Side-chain replacements in a minibinder against a Sphingopyxis antitoxin protein

The starting design is a helical minibinder of 72 residues, and modelling finds no reliable way for it to sit on its target, an antitoxin Xre/MbcA/ParS-like toxin-binding domain-containing protein from an unclassified Sphingopyxis.

Target sequence, possibly one domain of the protein: MMETSSEAQSRVLSEAVARVAALWSIGDDMLGEILGIAGNRAADLRNGTFRLARPDPAFRAGQYLVRLFQELAVLIGDDRSVMAWLQTENMDLGGRPIDLVRTEGGSRELLSYVETRRHRPDSGGAK

Starting binder: SEEEMEAKFESLSPEEQEAVKDELFAGVFVNLLPKSAEVREILSGLSPEEREAFVRVVIKRLKRELKLIFED

Predicted complex (target, then binder):
């Protein structure tokens, strides 16, 4: 029953990332690219035998992914619509959002875009 | 009461607890109702009020857990 704060963070983040991957139907290879880990490590994350931990950059990537899920769930509301949005060319972003999540920089850009849209209904750009 | 629903959640097997958390995870951010047959079966026999209390209990647990990953 003894779990440090750092161990609790790793467990909770890893569980959340696995849940997001399942809800968005993200396969192991794609999850690995998003997190910057090998696909077999992403599979281990899903089955609970590997956990993201600081100072691994994958920990931060996982935080971005969960934050993105949070913002899109509020903005769009349903997982199929989110998946469709992620796979649709977005002229404001210059590409498909799903391609942006494959890098840390793209994930950061996408999160900023979504956070702006969530807090400013109809930002006036694309109506 | 929520105390009764806390006890019900804790009485579930670890596998059942994870299934409930998986189903309700998005509910931390939006109002969602359980959809899967597995979770609806776990909730079978509960009144509508008890189902709502159970969902609130699980959502509170998930919110507490998620605070850990967004703060240092």
């Amino acid at each position: 029953m003894m779990e440090t704060s750092s161990e609790a963070q790793s467990r909770v983040l890893s569980e959340a990332v696995a849940r997001v991957a399942a809800l968005w139907s993200i396969g192991d290879d794609m999850l690995g690219e998003i997190l910057g880990i090998a696909g077999n490590r992403a599979a281990d994350l899903r089955n609970g035998t590997f956990r993201l931990a600081r100072p691994d950059p994958a920990f931060r990537a996982g935080q971005y992914l969960v934050r993105l899920f949070q913002e899109l769930a509020v903005l769009i509301g349903d997982d199929r619509s989110v998946m469709a949005w992620l796979q649709t060319e977005n002229m404001d972003l210059g590409g498909r959002p799903i391609d942006l999540v494959r890098t840390e920089g793209g994930s950061r850009e996408l999160l900023s875009y979504v956070e702006t849209r969530r807090h400013r209904p109809d930002s006036g750009g694309a109506k | 009461s929520e105390e009764e629903m806390e006890a019900k959640f804790e009485s579930l097997s670890p596998e059942e607890q994870e299934a409930v958390k998986d189903e309700l995870f998005a509910g931390v951010f939006v109002n969602l109702l359980p959809k899967s047959a597995e979770v609806r079966e776990i909730l079978s026999g509960l009144s509508p009020e008890e189902r709502e209390a159970f969902v609130r209990v699980v959502i509170k647990r998930l919110k507490r857990e998620l605070k850990l990953i967004f703060e240092d």

Every structure here, like every gain, loss or tie in binding, is computed rather than measured. Each mutant is made from the baseline, meaning the best design so far, and is compared with it.

1. Is I69V expected to increase the binder's affinity for the target? No, little change is expected. Valine shortens Ile69, in the binder's fourth helix, by one carbon. Neither version settles into a clear position, so there are no contacts to compare, and the starting design remains the baseline.

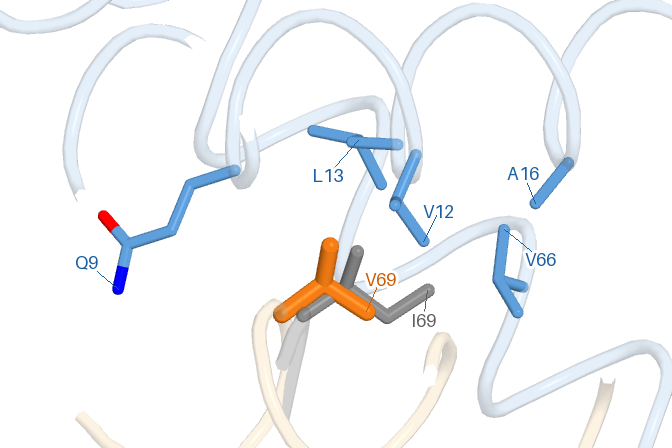
I69V, with the old side chain in gray, the new one in orange, and target residues including Gln9, Val12 and Leu13 in blue. Only one of the repeated predictions is pictured each time, with dashes for its possible hydrogen bonds; some don't hold up in repeat predictions, and the text doesn't count them.

2. Do I69F and D72Q make this a weaker binder? Yes, weaker binding is predicted. An aromatic ring replaces Ile69, and the binder's terminal residue loses its acidic side chain. The placement stays uncertain, so contacts cannot explain the decline. Neither replacement is kept.

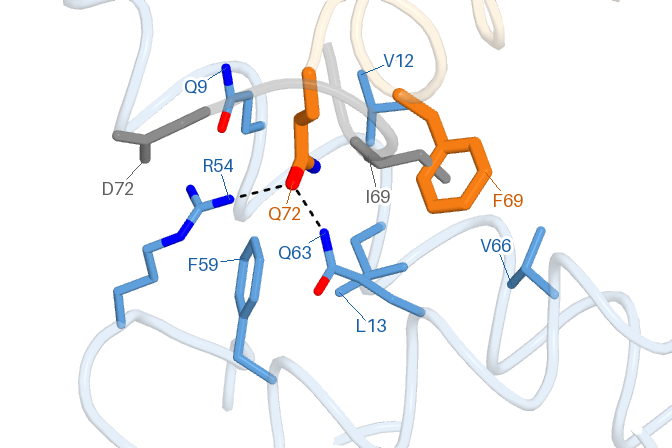
I69F and D72Q, shown with target residues including Gln9, Leu13, Arg54 and Gln63.

3. Is the R64K mutant predicted to bind more strongly? No, it appears comparable. This mutant can be placed on the target, but Lys64, in the fourth helix, makes no lasting contact. Exchanging one positive side chain for another probably matters little here, and the baseline stands.

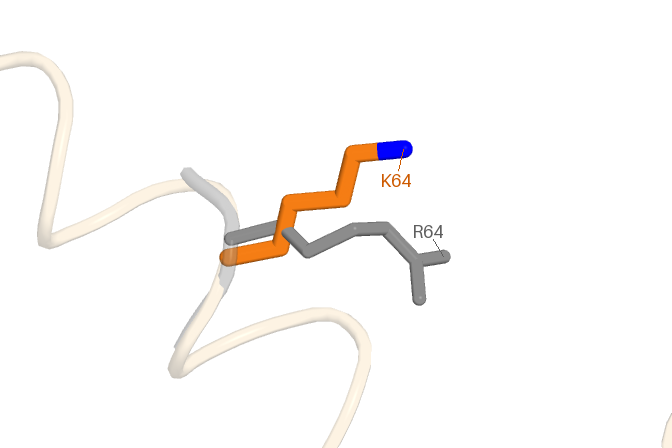
R64K, with no target residue near enough to be drawn.

4. Are F25Y and L68S expected to raise affinity? No, a decrease is expected. Phe25 in the binder's second helix gains a hydroxyl, while Leu68 in the fourth becomes small and polar. Lost hydrophobic surface may be the cost, although neither design has a dependable placement to show it. Both replacements are dropped.

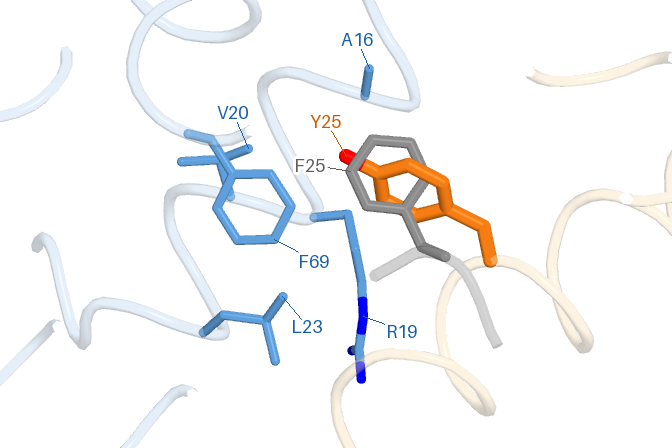
F25Y, shown with target Ala16, Arg19, Val20, Leu23 and Phe69.

5. Does F25Q weaken binding? Yes, according to the prediction. A flexible, polar amide takes the place of the ring, and the binder still finds no definite site. Since this replacement comes alone, it suggests that binder position 25 prefers a hydrophobic ring. Phe25 stays.

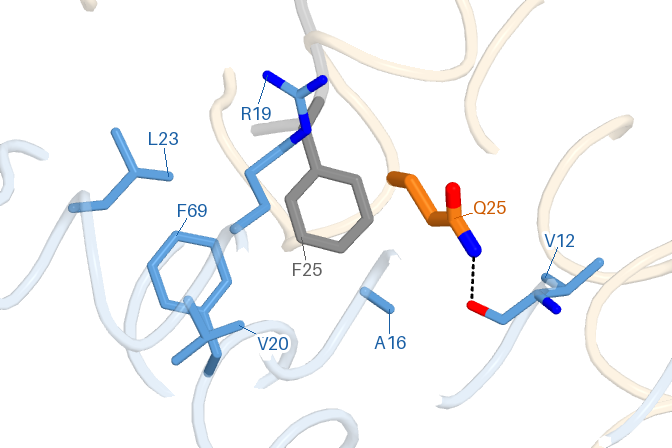
F25Q, shown with target residues including Arg19, Leu23 and Phe69.

6. Is the mutant with F29Y and R61Q predicted to bind more strongly? Yes, it appears to. The binder now takes a defined position, with Tyr29, in a loop, just grazing target Phe69 and Gln70. Gln61, in the fourth helix, has no consistent partner. Either the added hydroxyl or the removed positive charge could be helping, and both replacements enter the new baseline.

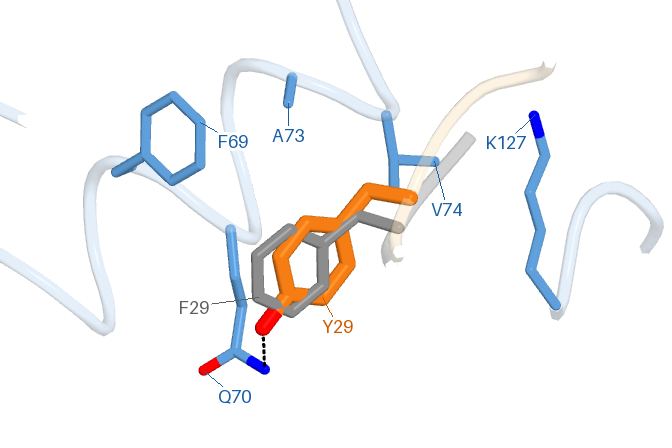
F29Y, shown with target residues including Phe69, Gln70, Ala73 and Val74.

7. Are E18D and Y29T expected to increase affinity? No, it is expected to stay about level. The binder shifts, and Thr29 rests against target Ala73 and Val74, whereas tyrosine brushes Phe69 and Gln70. Binder Glu18, in the second helix, has no regular contact, but Asp18 lies near the similarly negative target Glu15. Binder Glu71 also loses a backbone hydrogen bond to target Arg54. Gains and losses may cancel, and the baseline is unchanged.

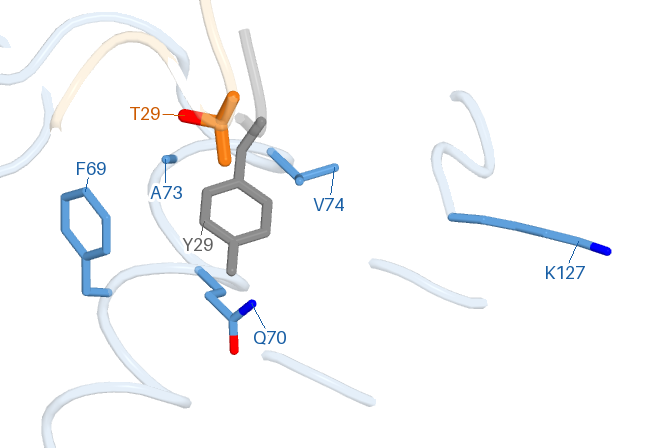
Y29T, shown with target residues including Phe69, Gln70, Ala73 and Val74.

8. Do Y29F and N31D make the binder weaker? Yes, it is predicted to be weaker. In the baseline, Tyr29 lightly meets target Phe69 and Gln70, and its loop neighbor Asn31 holds no contact. The mutant loses its defined position, perhaps through the missing hydroxyl, the new negative charge or both. It is set aside.

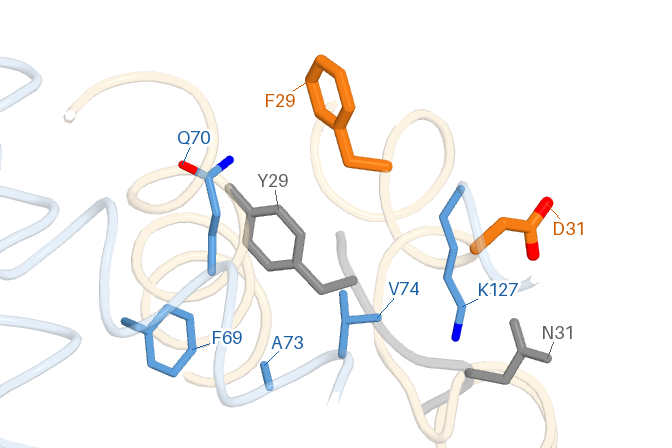
Y29F and N31D, overlaid on the baseline's pose, with target residues including Phe69, Gln70 and Ala73.

9. Is the mutant with F25Y and F70N predicted to bind more tightly? No, it appears to bind more weakly. Binder Phe25 has no stable contact in this baseline, but Phe70, in the fourth helix, lies against target Gln63, Val66 and Arg67. A small, polar asparagine would probably cover that patch poorly, which could explain why the mutant cannot be placed reliably. F25Y may contribute too, and neither is kept.

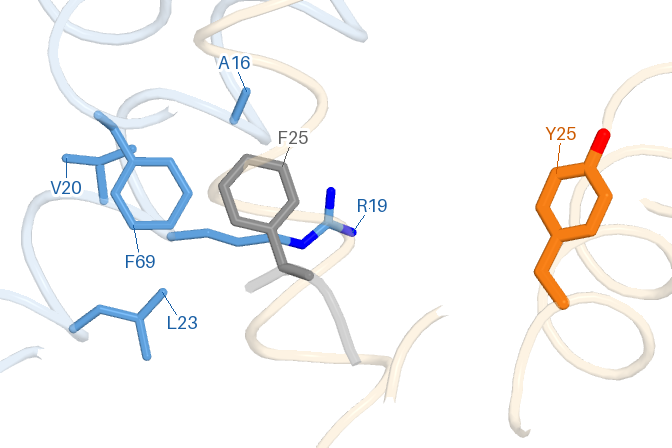
F25Y, overlaid on the baseline's pose, with target residues including Arg19, Leu23 and Phe69.

10. Are D22W and V28Y expected to improve affinity? No, a decrease is expected. Neither Asp22 in the binder's second helix nor Val28 in the following loop steadily engages the target. With large aromatic groups at both positions the placement becomes uncertain, possibly through crowding. The baseline stands.

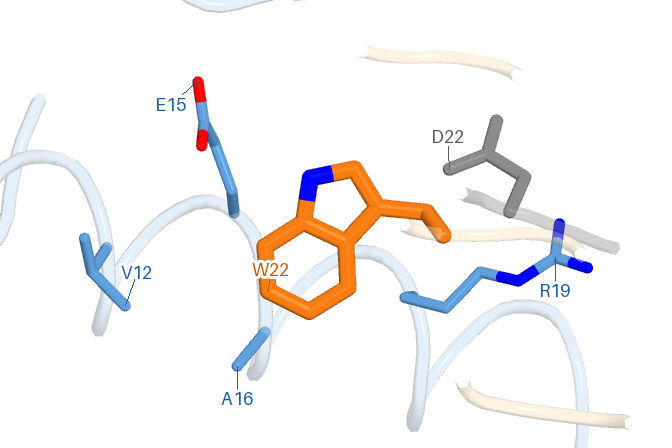
D22W, shown with target Val12, Glu15, Ala16 and Arg19.

11. Do K63Y and E65V weaken binding? Yes, and the predicted loss is large. In the binder's fourth helix, Lys63 has no lasting contact, while Glu65 leans on target Val12. The mutant has no clear position. Valine is shorter than glutamate and less suited to a helix, which may matter, but its effect cannot be separated from the tyrosine's. Both are discarded.

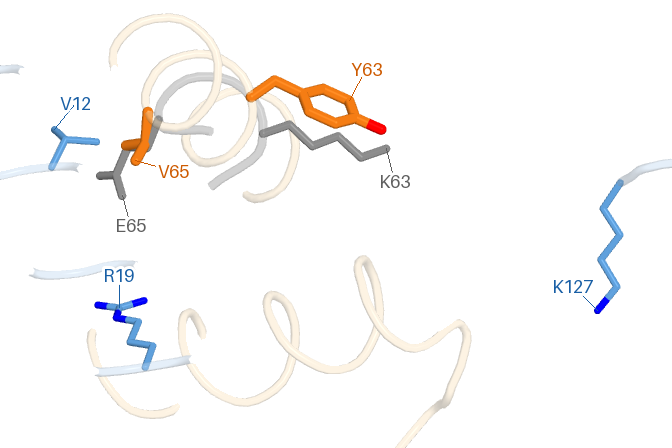
E65V and K63Y, shown with target Val12, Arg19 and Lys127.

12. Is the mutant with E65K and E71W predicted to bind more strongly? No, it appears to bind far more weakly. In the baseline, Glu65 meets target Val12, and Glu71, in the binder's tail, makes backbone hydrogen bonds to target Gln9 and Arg54. A reversed charge and a bulky ring may disturb this stretch, as the mutant no longer docks in a definite way. Neither carries forward.

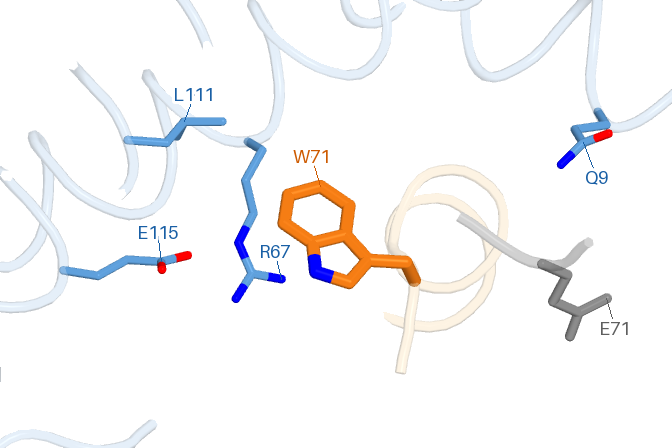
E71W, overlaid on the baseline's pose, with target Gln9, Arg67, Leu111 and Glu115.

13. Is D22S expected to increase affinity? Yes, a large increase is expected. Binder Asp22 has no steady partner, and Ser22 only skims target Arg19 and Leu23, but the binder as a whole moves. Its Ala26 now packs against target Phe69 and its Leu66 against target Gln70, although its Lys21 comes near the likewise positive target Arg19. A small, neutral side chain plausibly lets the second helix seat better, with the benefit arising at other residues. This mutant becomes the baseline.

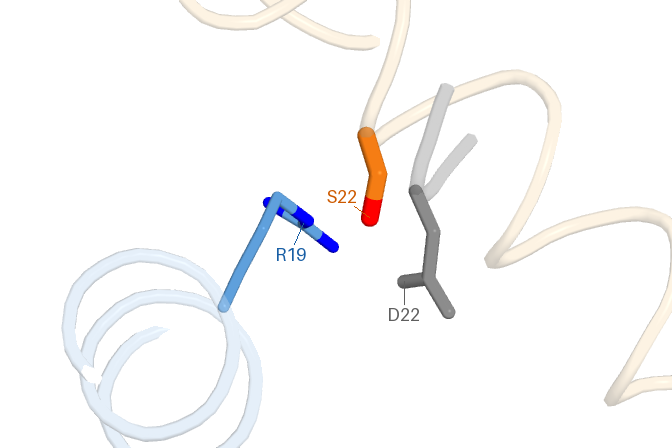
D22S, shown with target Arg19.

14. Do Y29F and G45N make this a weaker binder? Yes, far weaker in the prediction. Neither Tyr29 nor Gly45, both in binder loops, keeps a target contact in the current baseline, so contacts do not explain why the mutant loses its placement. The hydroxyl or glycine's flexibility might support the binder's own shape. Both residues stay as they are.

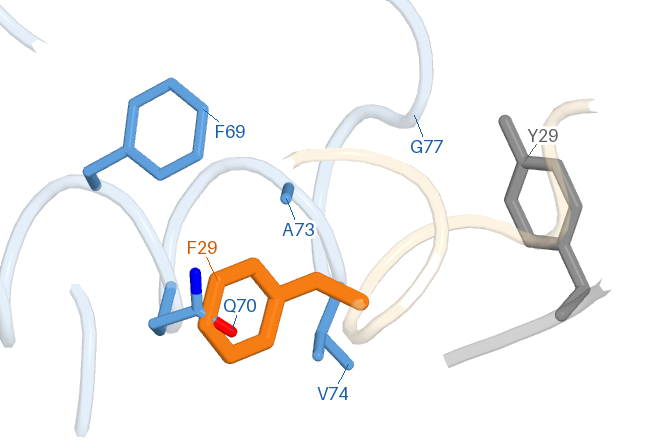
Y29F, overlaid on the baseline's pose, with target residues including Phe69, Gln70 and Ala73.

15. Is the mutant with E41R and E71Q predicted to bind more strongly? Yes, it appears stronger. Position 41, in the binder's third helix, holds no contact before or after. In the tail, Gln71 keeps the backbone hydrogen bond to target Gln9 and loses the one to Arg54, so contacts offer no clear reason for the gain. The binder's less negative overall charge may play a part. Both replacements join the baseline.

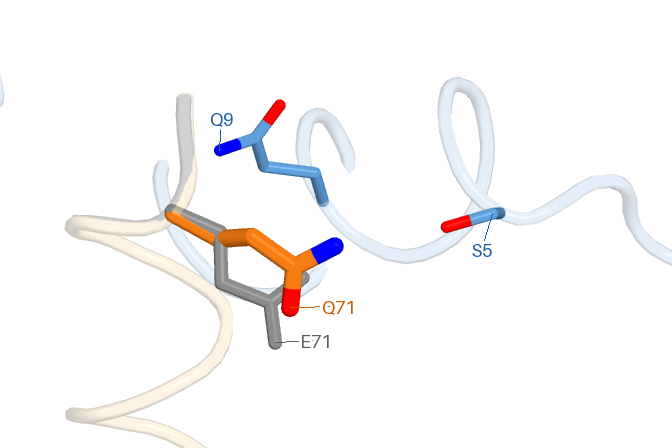
E71Q, shown with target Ser5 and Gln9.

16. Are E18Y and L68H expected to raise affinity? No, a large decrease is expected. In the baseline, binder Glu18 forms a salt bridge with target Arg19, while Leu68 nestles against target Ala8, Gln9 and Val12 and makes a backbone hydrogen bond to Gln9. Tyrosine lacks the charge for that bridge, and histidine is more polar than leucine. Either could account for the mutant's uncertain position, and neither is kept.

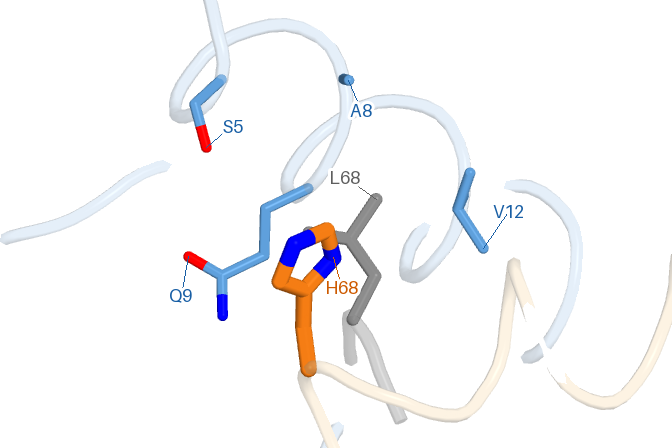
L68H, overlaid on the baseline's pose, with target Ser5, Ala8, Gln9 and Val12.

17. Do S22T and Q71H weaken binding? Yes, much weaker binding is predicted. Thr22 presses on target Leu23, which serine only skims, and His71 retains the backbone hydrogen bond to target Gln9. Binder Phe25 gains contact with target Ala16, and binder Glu65 forms a salt bridge with target Arg19 while nearing the negative target Glu15. That repulsion or threonine's branching might be costly, but the contacts do not clearly explain so large a loss. The baseline stands.

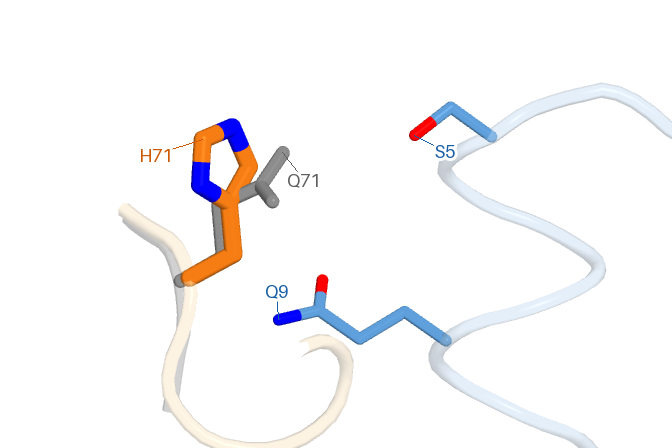
Q71H, shown with target Ser5 and Gln9.

18. Is the L66H mutant predicted to bind more strongly? No, it appears to bind far more weakly. Leu66, in the binder's fourth helix, rests on target Gln70, and histidine here is enough to leave the binder without a reliable position. A polar ring probably substitutes poorly for leucine, whether against the target or within the binder's fold. Leu66 stays.

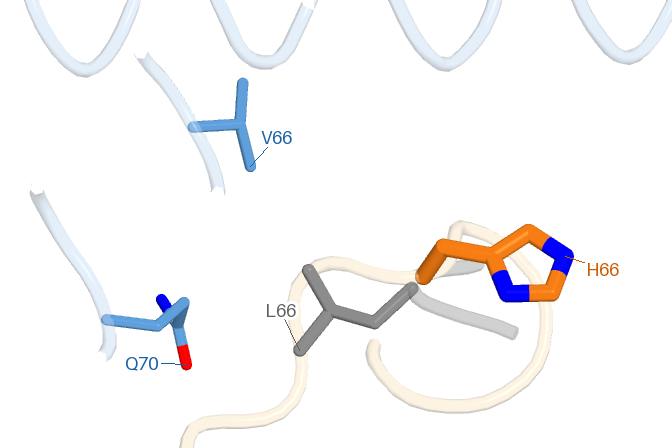
L66H, overlaid on the baseline's pose, with target Val66 and Gln70.

The best design overall is mutant 15, which carries D22S, F29Y, E41R, R61Q and E71Q. It is predicted to bind far better than the starting design, and its interface is modelled with confidence.

Final binder: SEEEMEAKFESLSPEEQEAVKSELFAGVYVNLLPKSAEVRRILSGLSPEEREAFVRVVIKQLKRELKLIFQD

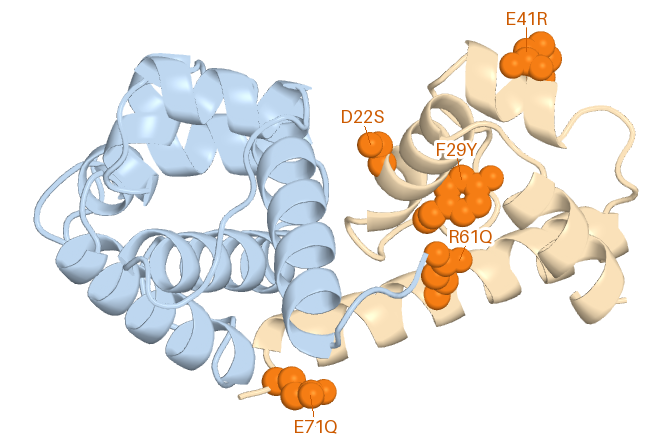
The whole final complex, with the target in pale blue, the binder in pale orange and the side chains that differ from the start as orange spheres.

The predictions favor a binder that lays hydrophobic side chains from its fourth helix against the target's helices. Binder Leu68 covers target Ala8, Gln9 and Val12; Ile69 meets target Val12 and Leu13; Phe70 lies on target Gln63, Val66 and Arg67; and Leu66 rests on target Gln70. Binder Glu65 adds packing against target Val12. Backbone hydrogen bonds link binder residues 68, 69 and 71 to target Gln9, and residue 69 to target Gln63.

Around the binder's second helix, the favored arrangement has an acidic residue at 18 to pair with target Arg19, phenylalanine at 25 against target Arg19, Leu23 and Phe69, and alanine at 26 against target Phe69. A small, neutral serine at 22 gives the only gain traceable to a single replacement. A hydroxyl-bearing residue at 29 also seems preferred, although it is never varied alone, and the same caution applies to Arg41, Gln61 and Gln71.

The predictions argue most directly against glutamine at binder position 25, histidine at 66 and a return to aspartate at 22. Paired replacements also caution against side chains larger than serine at 22, phenylalanine at 29, polar residues at 68 or 70, rings at 71, and removal of the acidic groups at 18 and 65.